Scientist: A glutamate on one of the target's loops is held by both an arginine and a lysine of the starting minibinder. The target is a guanylate cyclase domain-containing protein from Bradyrhizobium sp. LMTR 3.

Target sequence: MGDGVNVAARLEGINKNFGTTICISSNVAAAAGSDIVARPIRRVQVKGRQHEFMIYELLGIRDSSDPELAAAAGIERLCQMTRTASDHFERGDFDHAAQRYEEILRVFPQDPVAKSLLAMCSAMTRA

Starting binder: RRKMTRRERRRERRRLLRIFRKIVKFLKRKVRAAGYNPQSPGLVAIRRVPAEEGDEEIAVDLGQ

A model of the two together, with the target as the first chain:
Amino acid sequence: MGDGVNVAARLEGINKNFGTTICISSNVAAAAGSDIVARPIRRVQVKGRQHEFMIYELLGIRDSSDPELAAAAGIERLCQMTRTASDHFERGDFDHAAQRYEEILRVFPQDPVAKSLLAMCSAMTRA
Amino acid sequence: RRKMTRRERRRERRRLLRIFRKIVKFLKRKVRAAGYNPQSPGLVAIRRVPAEEGDEEIAVDLGQ
């Protein structure tokens, strides 16, 4: 049984693949709630279990006075747009997900997560 | 954009590690306050260098 396999083992270079700096598992994101600024990347299925975990990018601590922990100005818009795109992606609506990630790239042209997920949307819909 | 010097790379690695430790401390408090089962895995992973300089990461489990 692979019950000892953790999310870190499943994250096999997730920061590398998505160009992110800090990733957290869904249970950490849930525990921190609105105290963090975070956005979904994608779900991960743990082999042999029914539960799936969304992996999130941590972008900052909300309202932190520590400049090393504070989220960049304007990042909340990026997070909201990403949640909308991710909702489509995770239910298999790759056409609408692609449209939402394209909208992100018009506002944040260098966003590595939107670039990666848009490419995945294309791969999922290719005939 | 120019390549980072060895000194700049070392400084950036220290900065990222410092940020990671602060983040881990903060998130541990939140996990405990939420009443999560301390046996459940809670993972945080951080890149050790900027993406253009390499792929090294550190990961920790916040659970007990």
């Amino acid at each position: 049984m692979g019950d000892g396999v953790n999310v870190a083992a499943r994250l096999e270079g997730i920061n590398k693949n998505f160009g992110t700096t800090i990733c957290i598992s869904s249970n950490v994101a849930a525990a921190a709630g609105s105290d963090i600024v975070a956005r979904p990347i994608r779900r991960v299925q743990v082999k042999g279990r029914q539960h799936e975990f969304m992996i999130y990018e941590l972008l900052g601590i909300r309202d932190s006075s520590d400049p090393e922990l504070a989220a960049a100005a304007g990042i909340e818009r990026l997070c909201q747009m990403t949640r909308t795109a991710s909702d489509h992606f995770e239910r298999g609506d790759f056409d609408h997900a692609a449209q939402r990630y394209e909208e992100i790239l018009r506002v944040f042209p260098q966003d590595p997560v939107a670039k990666s997920l848009l490419a995945m949307c294309s791969a999922m819909t290719r005939a | 954009r120019r390549k980072m010097t060895r000194r700049e790379r070392r400084r950036e690695r220290r900065r990222l590690l410092r940020i990671f430790r602060k983040i881990v401390k903060f998130l541990k408090r939140k996990v405990r306050a939420a009443g999560y089962n301390p046996q459940s895995p809670g993972l945080v992973a951080i890149r050790r260098v900027p993406a253009e300089e390499g792929d090294e990461e550190i990961a920790v489990d916040l659970g007990q």

What surrounds that glutamate?

Colleague: It is the target's E68, near D66 and L69. The binder's helix runs from there across the target's V28 and A32, while its first strand pairs with the target's T21 to S25. Every structure and binding effect here is a model's prediction, not a measurement.

Scientist: The first mutant changes I to V at position 46, on that binder strand, where isoleucine rests against the target's T21 and I22. What happens?

Colleague: Predicted binding is about the same, so the starting design remains the current lead. Valine keeps I22 and loses T21, suggesting the extra methyl group adds little in this arrangement.

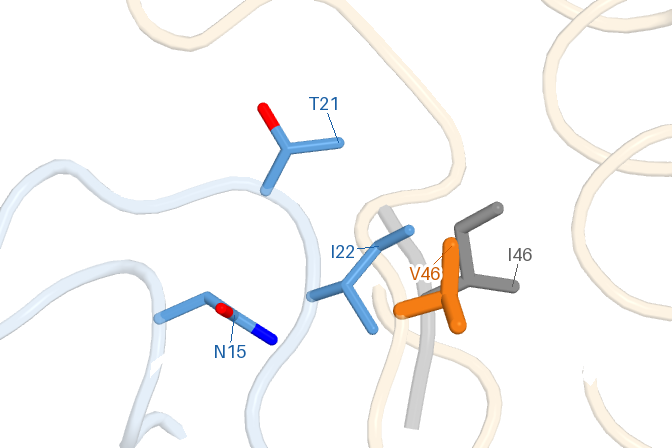
I to V at position 46 near the target's N15, T21 and I22, with the old side chain gray, the new one orange and target residues blue. The close-ups each come from a single predicted structure, whose polar contacts are dashed; the text goes by what most predictions agree on, which may be fewer bonds.

Scientist: What about L to S at position 27, K to Y at 30 and D to M at 55? On the helix, L27 touches the target's V28, and K30 meets A32 and forms a salt bridge with D35. On the second strand, D55 pairs with the target's K16.

Colleague: Predicted binding is weaker. The pose shifts, serine only grazes V28, tyrosine hydrogen-bonds to D35, and methionine finds no steady partner. Lost hydrophobic contact and lost charge pairs are both plausible causes.

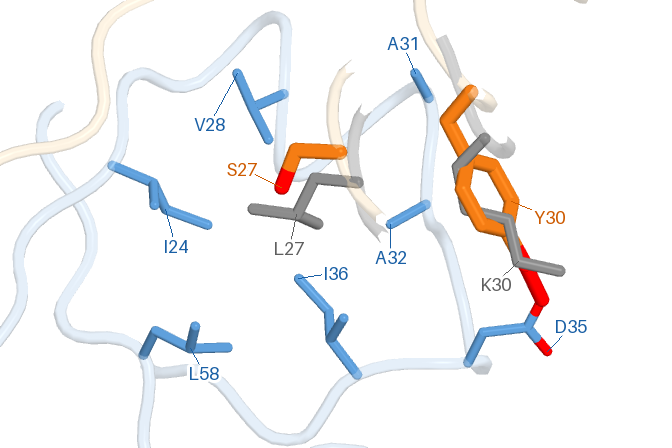
K to Y at position 30 and L to S at 27, with target residues including V28, A32 and D35.

Scientist: Take I to V at position 19, D to E at 55 and E to Q at 57. I19 leans on the target's E68, D55 has its salt bridge to K16, and E57 hydrogen-bonds to N15.

Colleague: Predicted binding is stronger, and this becomes the current lead. V19 still touches E68, E55 has no steady contact, and Q57 bonds to the target's A8 backbone. An amide can donate hydrogen bonds to backbone carbonyls, which a carboxylate cannot, but the credit can't be assigned to one substitution.

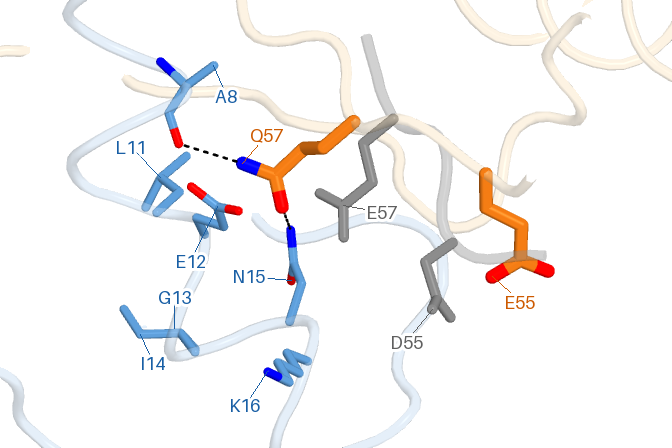
E to Q at position 57 and D to E at 55, with target residues including A8, N15 and K16.

Scientist: And I to V at position 46 in this background, where isoleucine again touches the target's T21 and I22?

Colleague: This time predicted binding is stronger, making it the current lead. The pose shifts. V46 nestles against the target's A8, L11 and E12, and its backbone bonds to N15 and C23. The binder's strand appears to slide by one residue, with V44 pairing with S25 and R48 with T21. Valine's benefit seems to depend on the earlier substitutions.

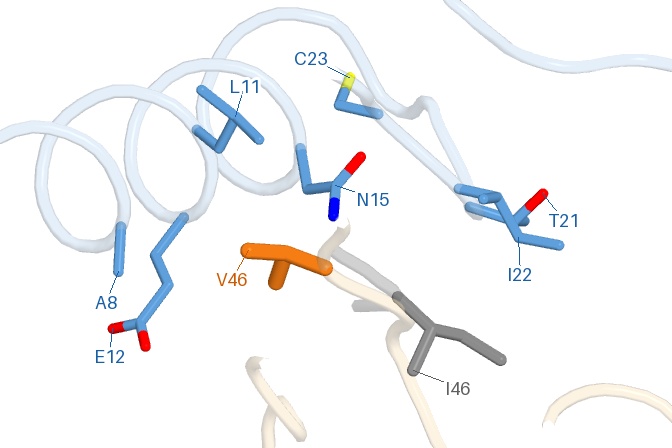
I to V at position 46, with target residues including A8, L11, N15 and C23.

Scientist: Next come V to K at position 44 and R to N at 48. V44 covers the target's G4, V7, A8 and L11. R48 lies along N15 and bonds to the backbone of G19, T20 and T21.

Colleague: Predicted binding hardly changes, and the current lead stays. Lysine makes only glancing contacts, while asparagine keeps just the backbone pairing with T21. The contacts don't explain why those losses cost so little.

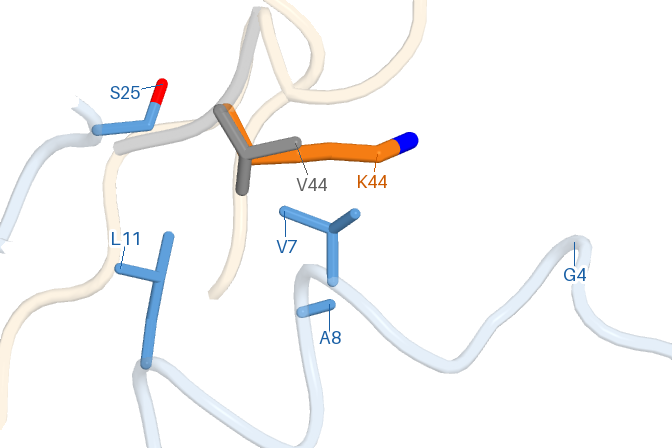
V to K at position 44, with the target's G4, V7, A8, L11 and S25.

Scientist: How about R to N at position 18, A to E at 45 and A to K at 59? R18 forms a salt bridge with the target's E68. A45 skims L11, C23 and I24, and A59, on the second strand, skims A8 and E12.

Colleague: Predicted binding is far weaker. In a shifted pose, N18 has no steady contact, E45 just reaches T21, and K59 meets A8. Putting a charge beside a hydrophobic patch may be costly, though the lost salt bridge or the lysine could also matter.

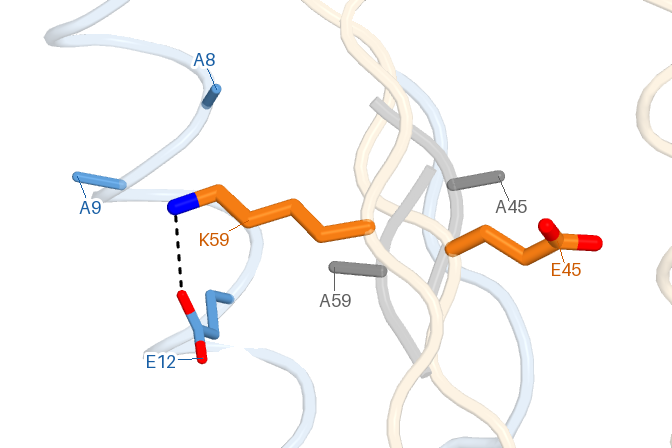
A to E at position 45 and A to K at 59 near the target's A8, A9 and E12, with the old binder overlaid on the new pose.

Scientist: Consider R to L at position 47 and G to A at 63. R47 rests on the target's I22, while G63, in the binder's tail, has no steady contact.

Colleague: Here predicted binding is stronger, and both substitutions enter the current lead. L47 covers T21 as well as I22, and A63 remains free of the target. Leucine suiting that largely nonpolar surface is the likelier reason, though it isn't tested alone.

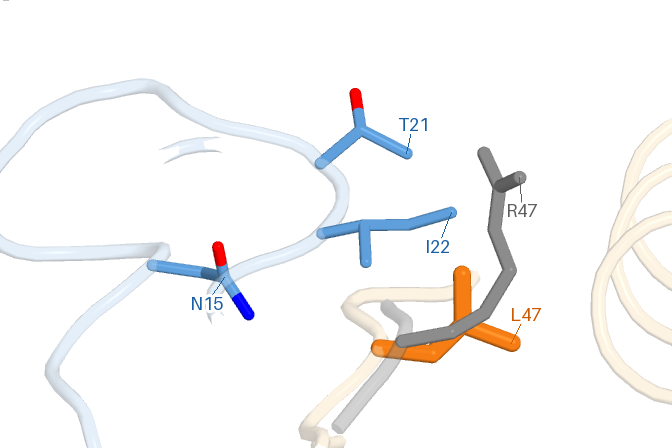
R to L at position 47, with the target's N15, T21 and I22.

Scientist: What of K to M at position 30 and V to A at 44? K30 touches the target's A32 and pairs with D35, and V44 sits against V7, A8 and L11.

Colleague: There is no real change in predicted binding, so neither is kept. Methionine retains both neighbours without the salt bridge. Alanine gives up the side-chain contacts but keeps the backbone bonds to S25. Neither that charge nor that bulk seems essential.

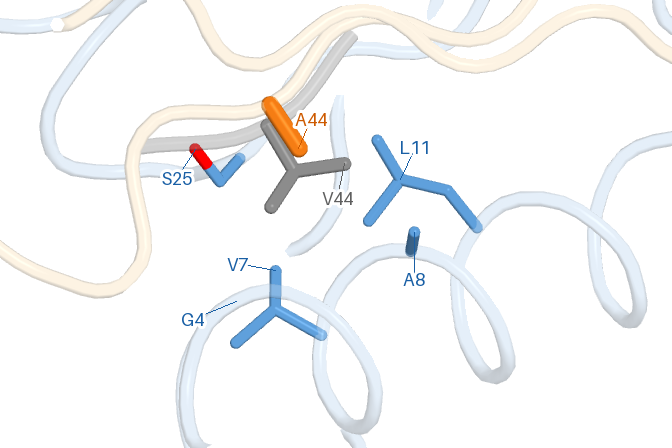
V to A at position 44, with the target's G4, V7, A8, L11 and S25.

Scientist: Then F to I at position 20 and K to Y at 22, both on the helix? F20 contacts the target's I22, and K22 forms salt bridges with D66 and E68 while touching L69.

Colleague: Predicted binding comes out weaker. I20 no longer reaches the target, and Y22 lies against I61 and L69 without salt bridges. The binder's R15 also replaces R18 at E68. Losing the ring's reach or adding tyrosine's bulk could be responsible.

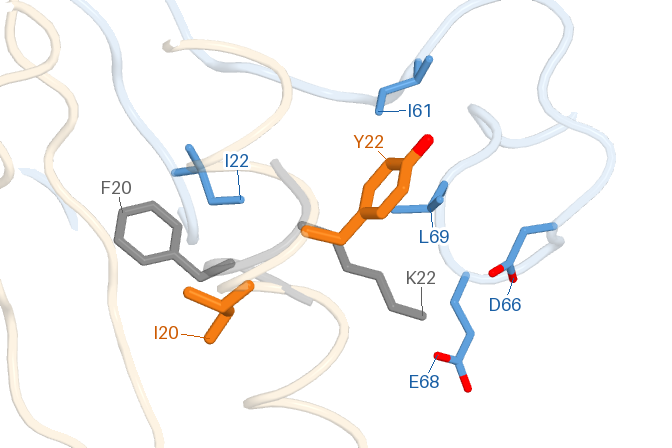
K to Y at position 22 and F to I at 20, with the target's I22, I61, D66, E68 and L69.

Scientist: And K to H at position 22 alone, the same lysine that meets the target's D66, E68 and L69?

Colleague: Predicted binding holds level, and the current lead stands. Histidine keeps only L69, while the binder's R15 gains a salt bridge to E68, perhaps compensating. So losing the lysine's charge probably doesn't explain the previous mutant by itself.

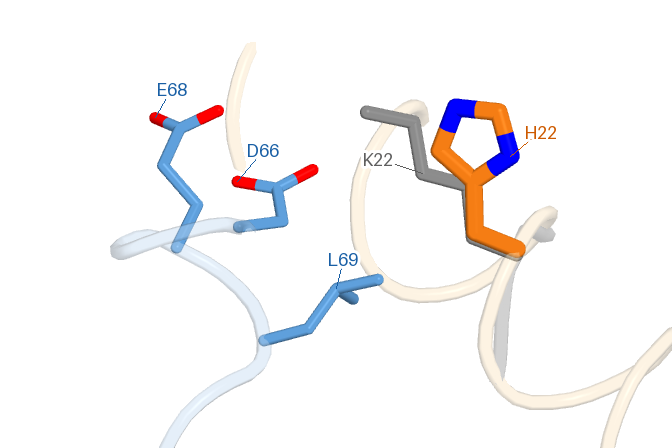
K to H at position 22, with the target's D66, E68 and L69.

Scientist: What follows from A to D at position 45 and R to I at 48? A45 brushes the target's C23 and I24. R48 lies along N15 and K16 and bonds to the T20 and T21 backbone.

Colleague: Far weaker predicted binding. D45 lands against the target's hydrophobic V28, and I48 takes up the L11, N15 and C23 contacts that V46 makes in the current lead. That suggests the strand slips out of register, though either substitution could drive it.

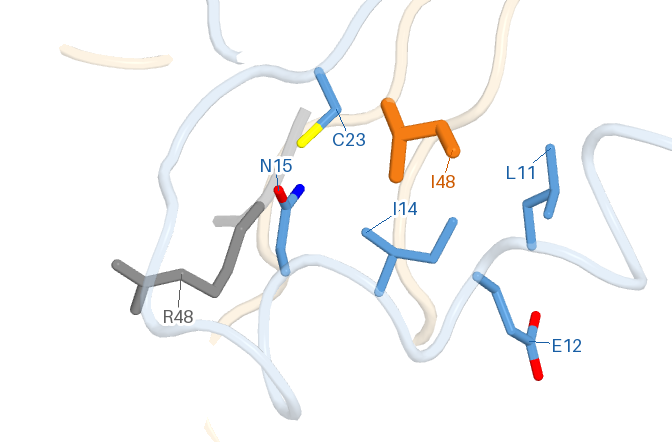
R to I at position 48 near target residues including L11, N15 and C23, with the old binder overlaid on the new pose.

Scientist: How does V to I at position 44 fare, where valine contacts the target's V7, A8 and L11?

Colleague: Predicted binding is essentially unchanged, so valine stays. Isoleucine keeps V7, L11 and the backbone bonds to S25. Like the lysine and alanine mutants, it suggests a tolerant position.

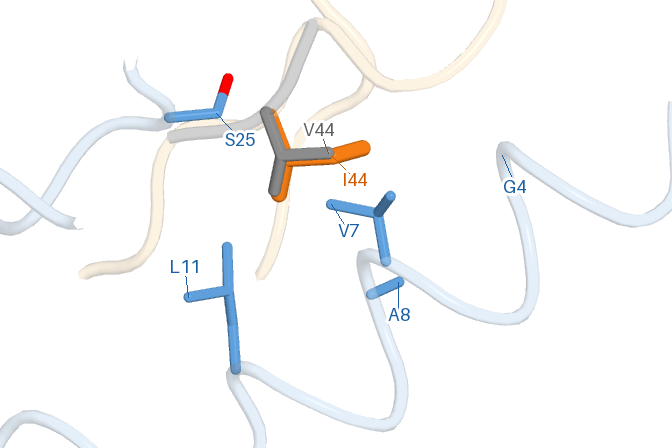
V to I at position 44, with the target's G4, V7, A8, L11 and S25.

Scientist: Now A to V at position 45, R to Y at 48 and A to L at 59. The alanines lightly touch the target, A45 at C23 and I24 and A59 at A8, while R48 meets N15, K16, T20 and T21.

Colleague: This mutant's predicted binding is weaker. V45 presses on I24 and L59 on A8. Y48 keeps the arginine's contacts except the bond to T20. Elsewhere, the binder's F20 loses I22 and its V31 loses V28, so the added bulk may nudge the helix away.

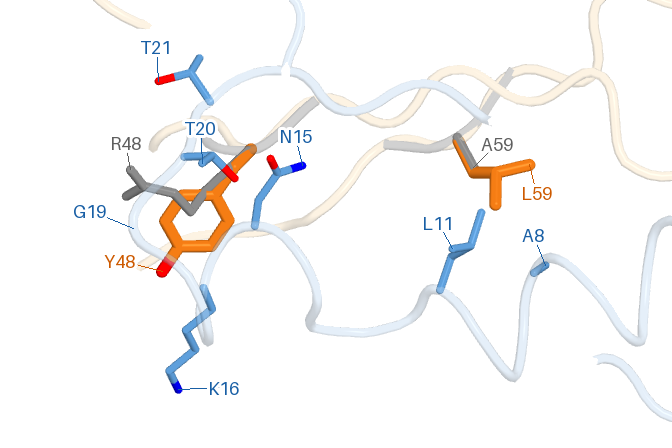
R to Y at position 48 and A to L at 59, with target residues including A8, N15, K16 and T21.

Scientist: What about L to V at position 27 by itself, where leucine meets the target's V28?

Colleague: Predicted binding is weaker. Valine only skims V28, I36 and L58, and the binder's V31 loses V28 too. Leucine's length seems to matter, which also fits the earlier serine mutant.

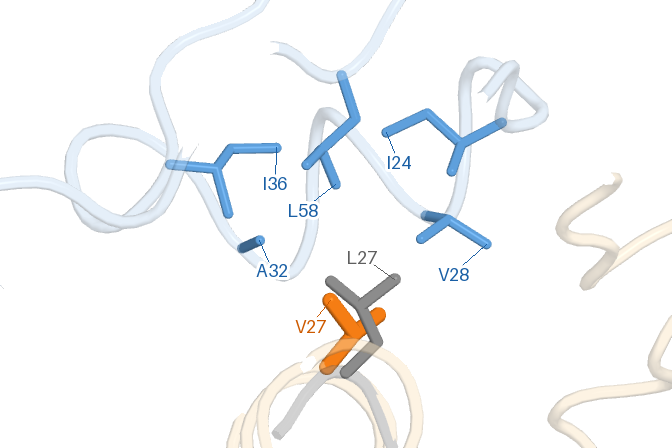
L to V at position 27, with the target's I24, V28, A32, I36 and L58.

Scientist: And P to Y at position 41, in the binder loop that touches the target's D3?

Colleague: Predicted binding stays about where it is, and proline is retained. Tyrosine adds a contact with V7, but extra surface at this edge apparently brings little.

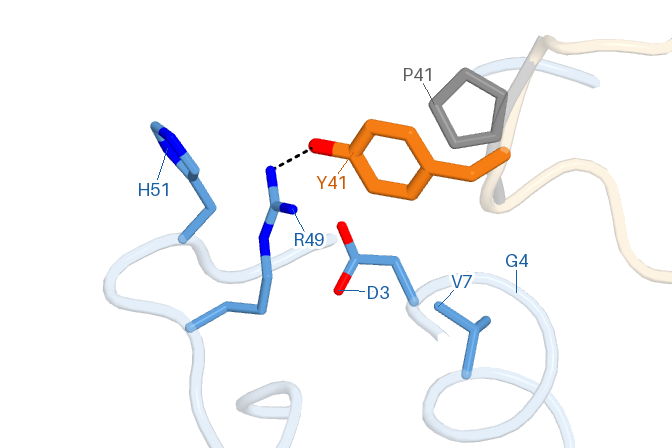
P to Y at position 41, with target residues including D3, G4 and V7.

Scientist: What does V to I at position 19 do, restoring the original residue where valine touches the target's E68?

Colleague: It leaves predicted binding about the same, and valine stays. Isoleucine touches E68 too. The earlier three-substitution gain therefore probably owes more to positions 55 or 57.

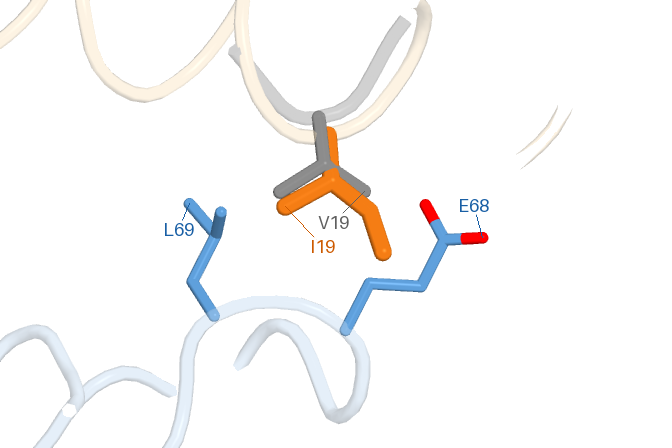
V to I at position 19, with the target's E68 and L69.

Scientist: Which design comes out best overall?

Colleague: The current lead, with V19, V46, L47, E55, Q57 and A63. Its predicted binding is far stronger than the starting design's, and its modelled interface is confident.

Final binder: RRKMTRRERRRERRRLLRVFRKIVKFLKRKVRAAGYNPQSPGLVAVLRVPAEEGEEQIAVDLAQ

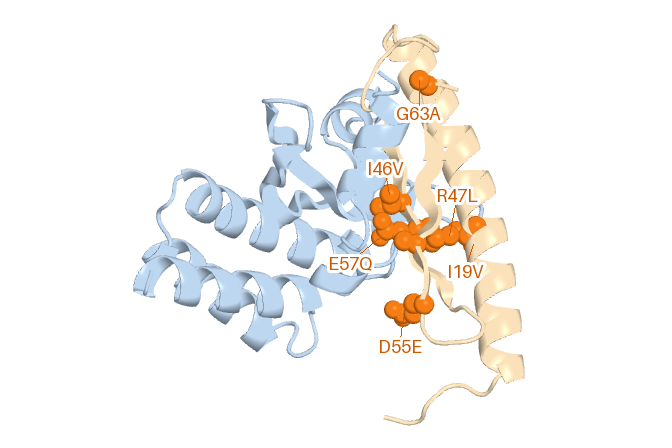
The whole final complex, with the target pale blue, the binder pale orange and side chains that differ from the start as orange spheres.

Scientist: So what does this target want from a binder?

Colleague: The predictions favor a strand whose positions 44, 46 and 48 pair with the target's S25, C23 and T21. They favor valine at 46 against L11, leucine at 47 over T21 and I22, and, less certainly, glutamine at 57 bonding to L11 and N15. On the helix, they favor leucine at 27 against V28, with F20, I23 and F26 supplying further hydrophobic contact and basic residues near the target's E68. Positions 19, 41 and 44 tolerate the alternatives tried, as do the lysines at 22 and 30 with histidine and methionine respectively.

They argue against shortening position 27. They also argue against acidic or larger residues at 45, added bulk at 59, and isoleucine at 20 with tyrosine at 22, though those warnings all rest on combined substitutions.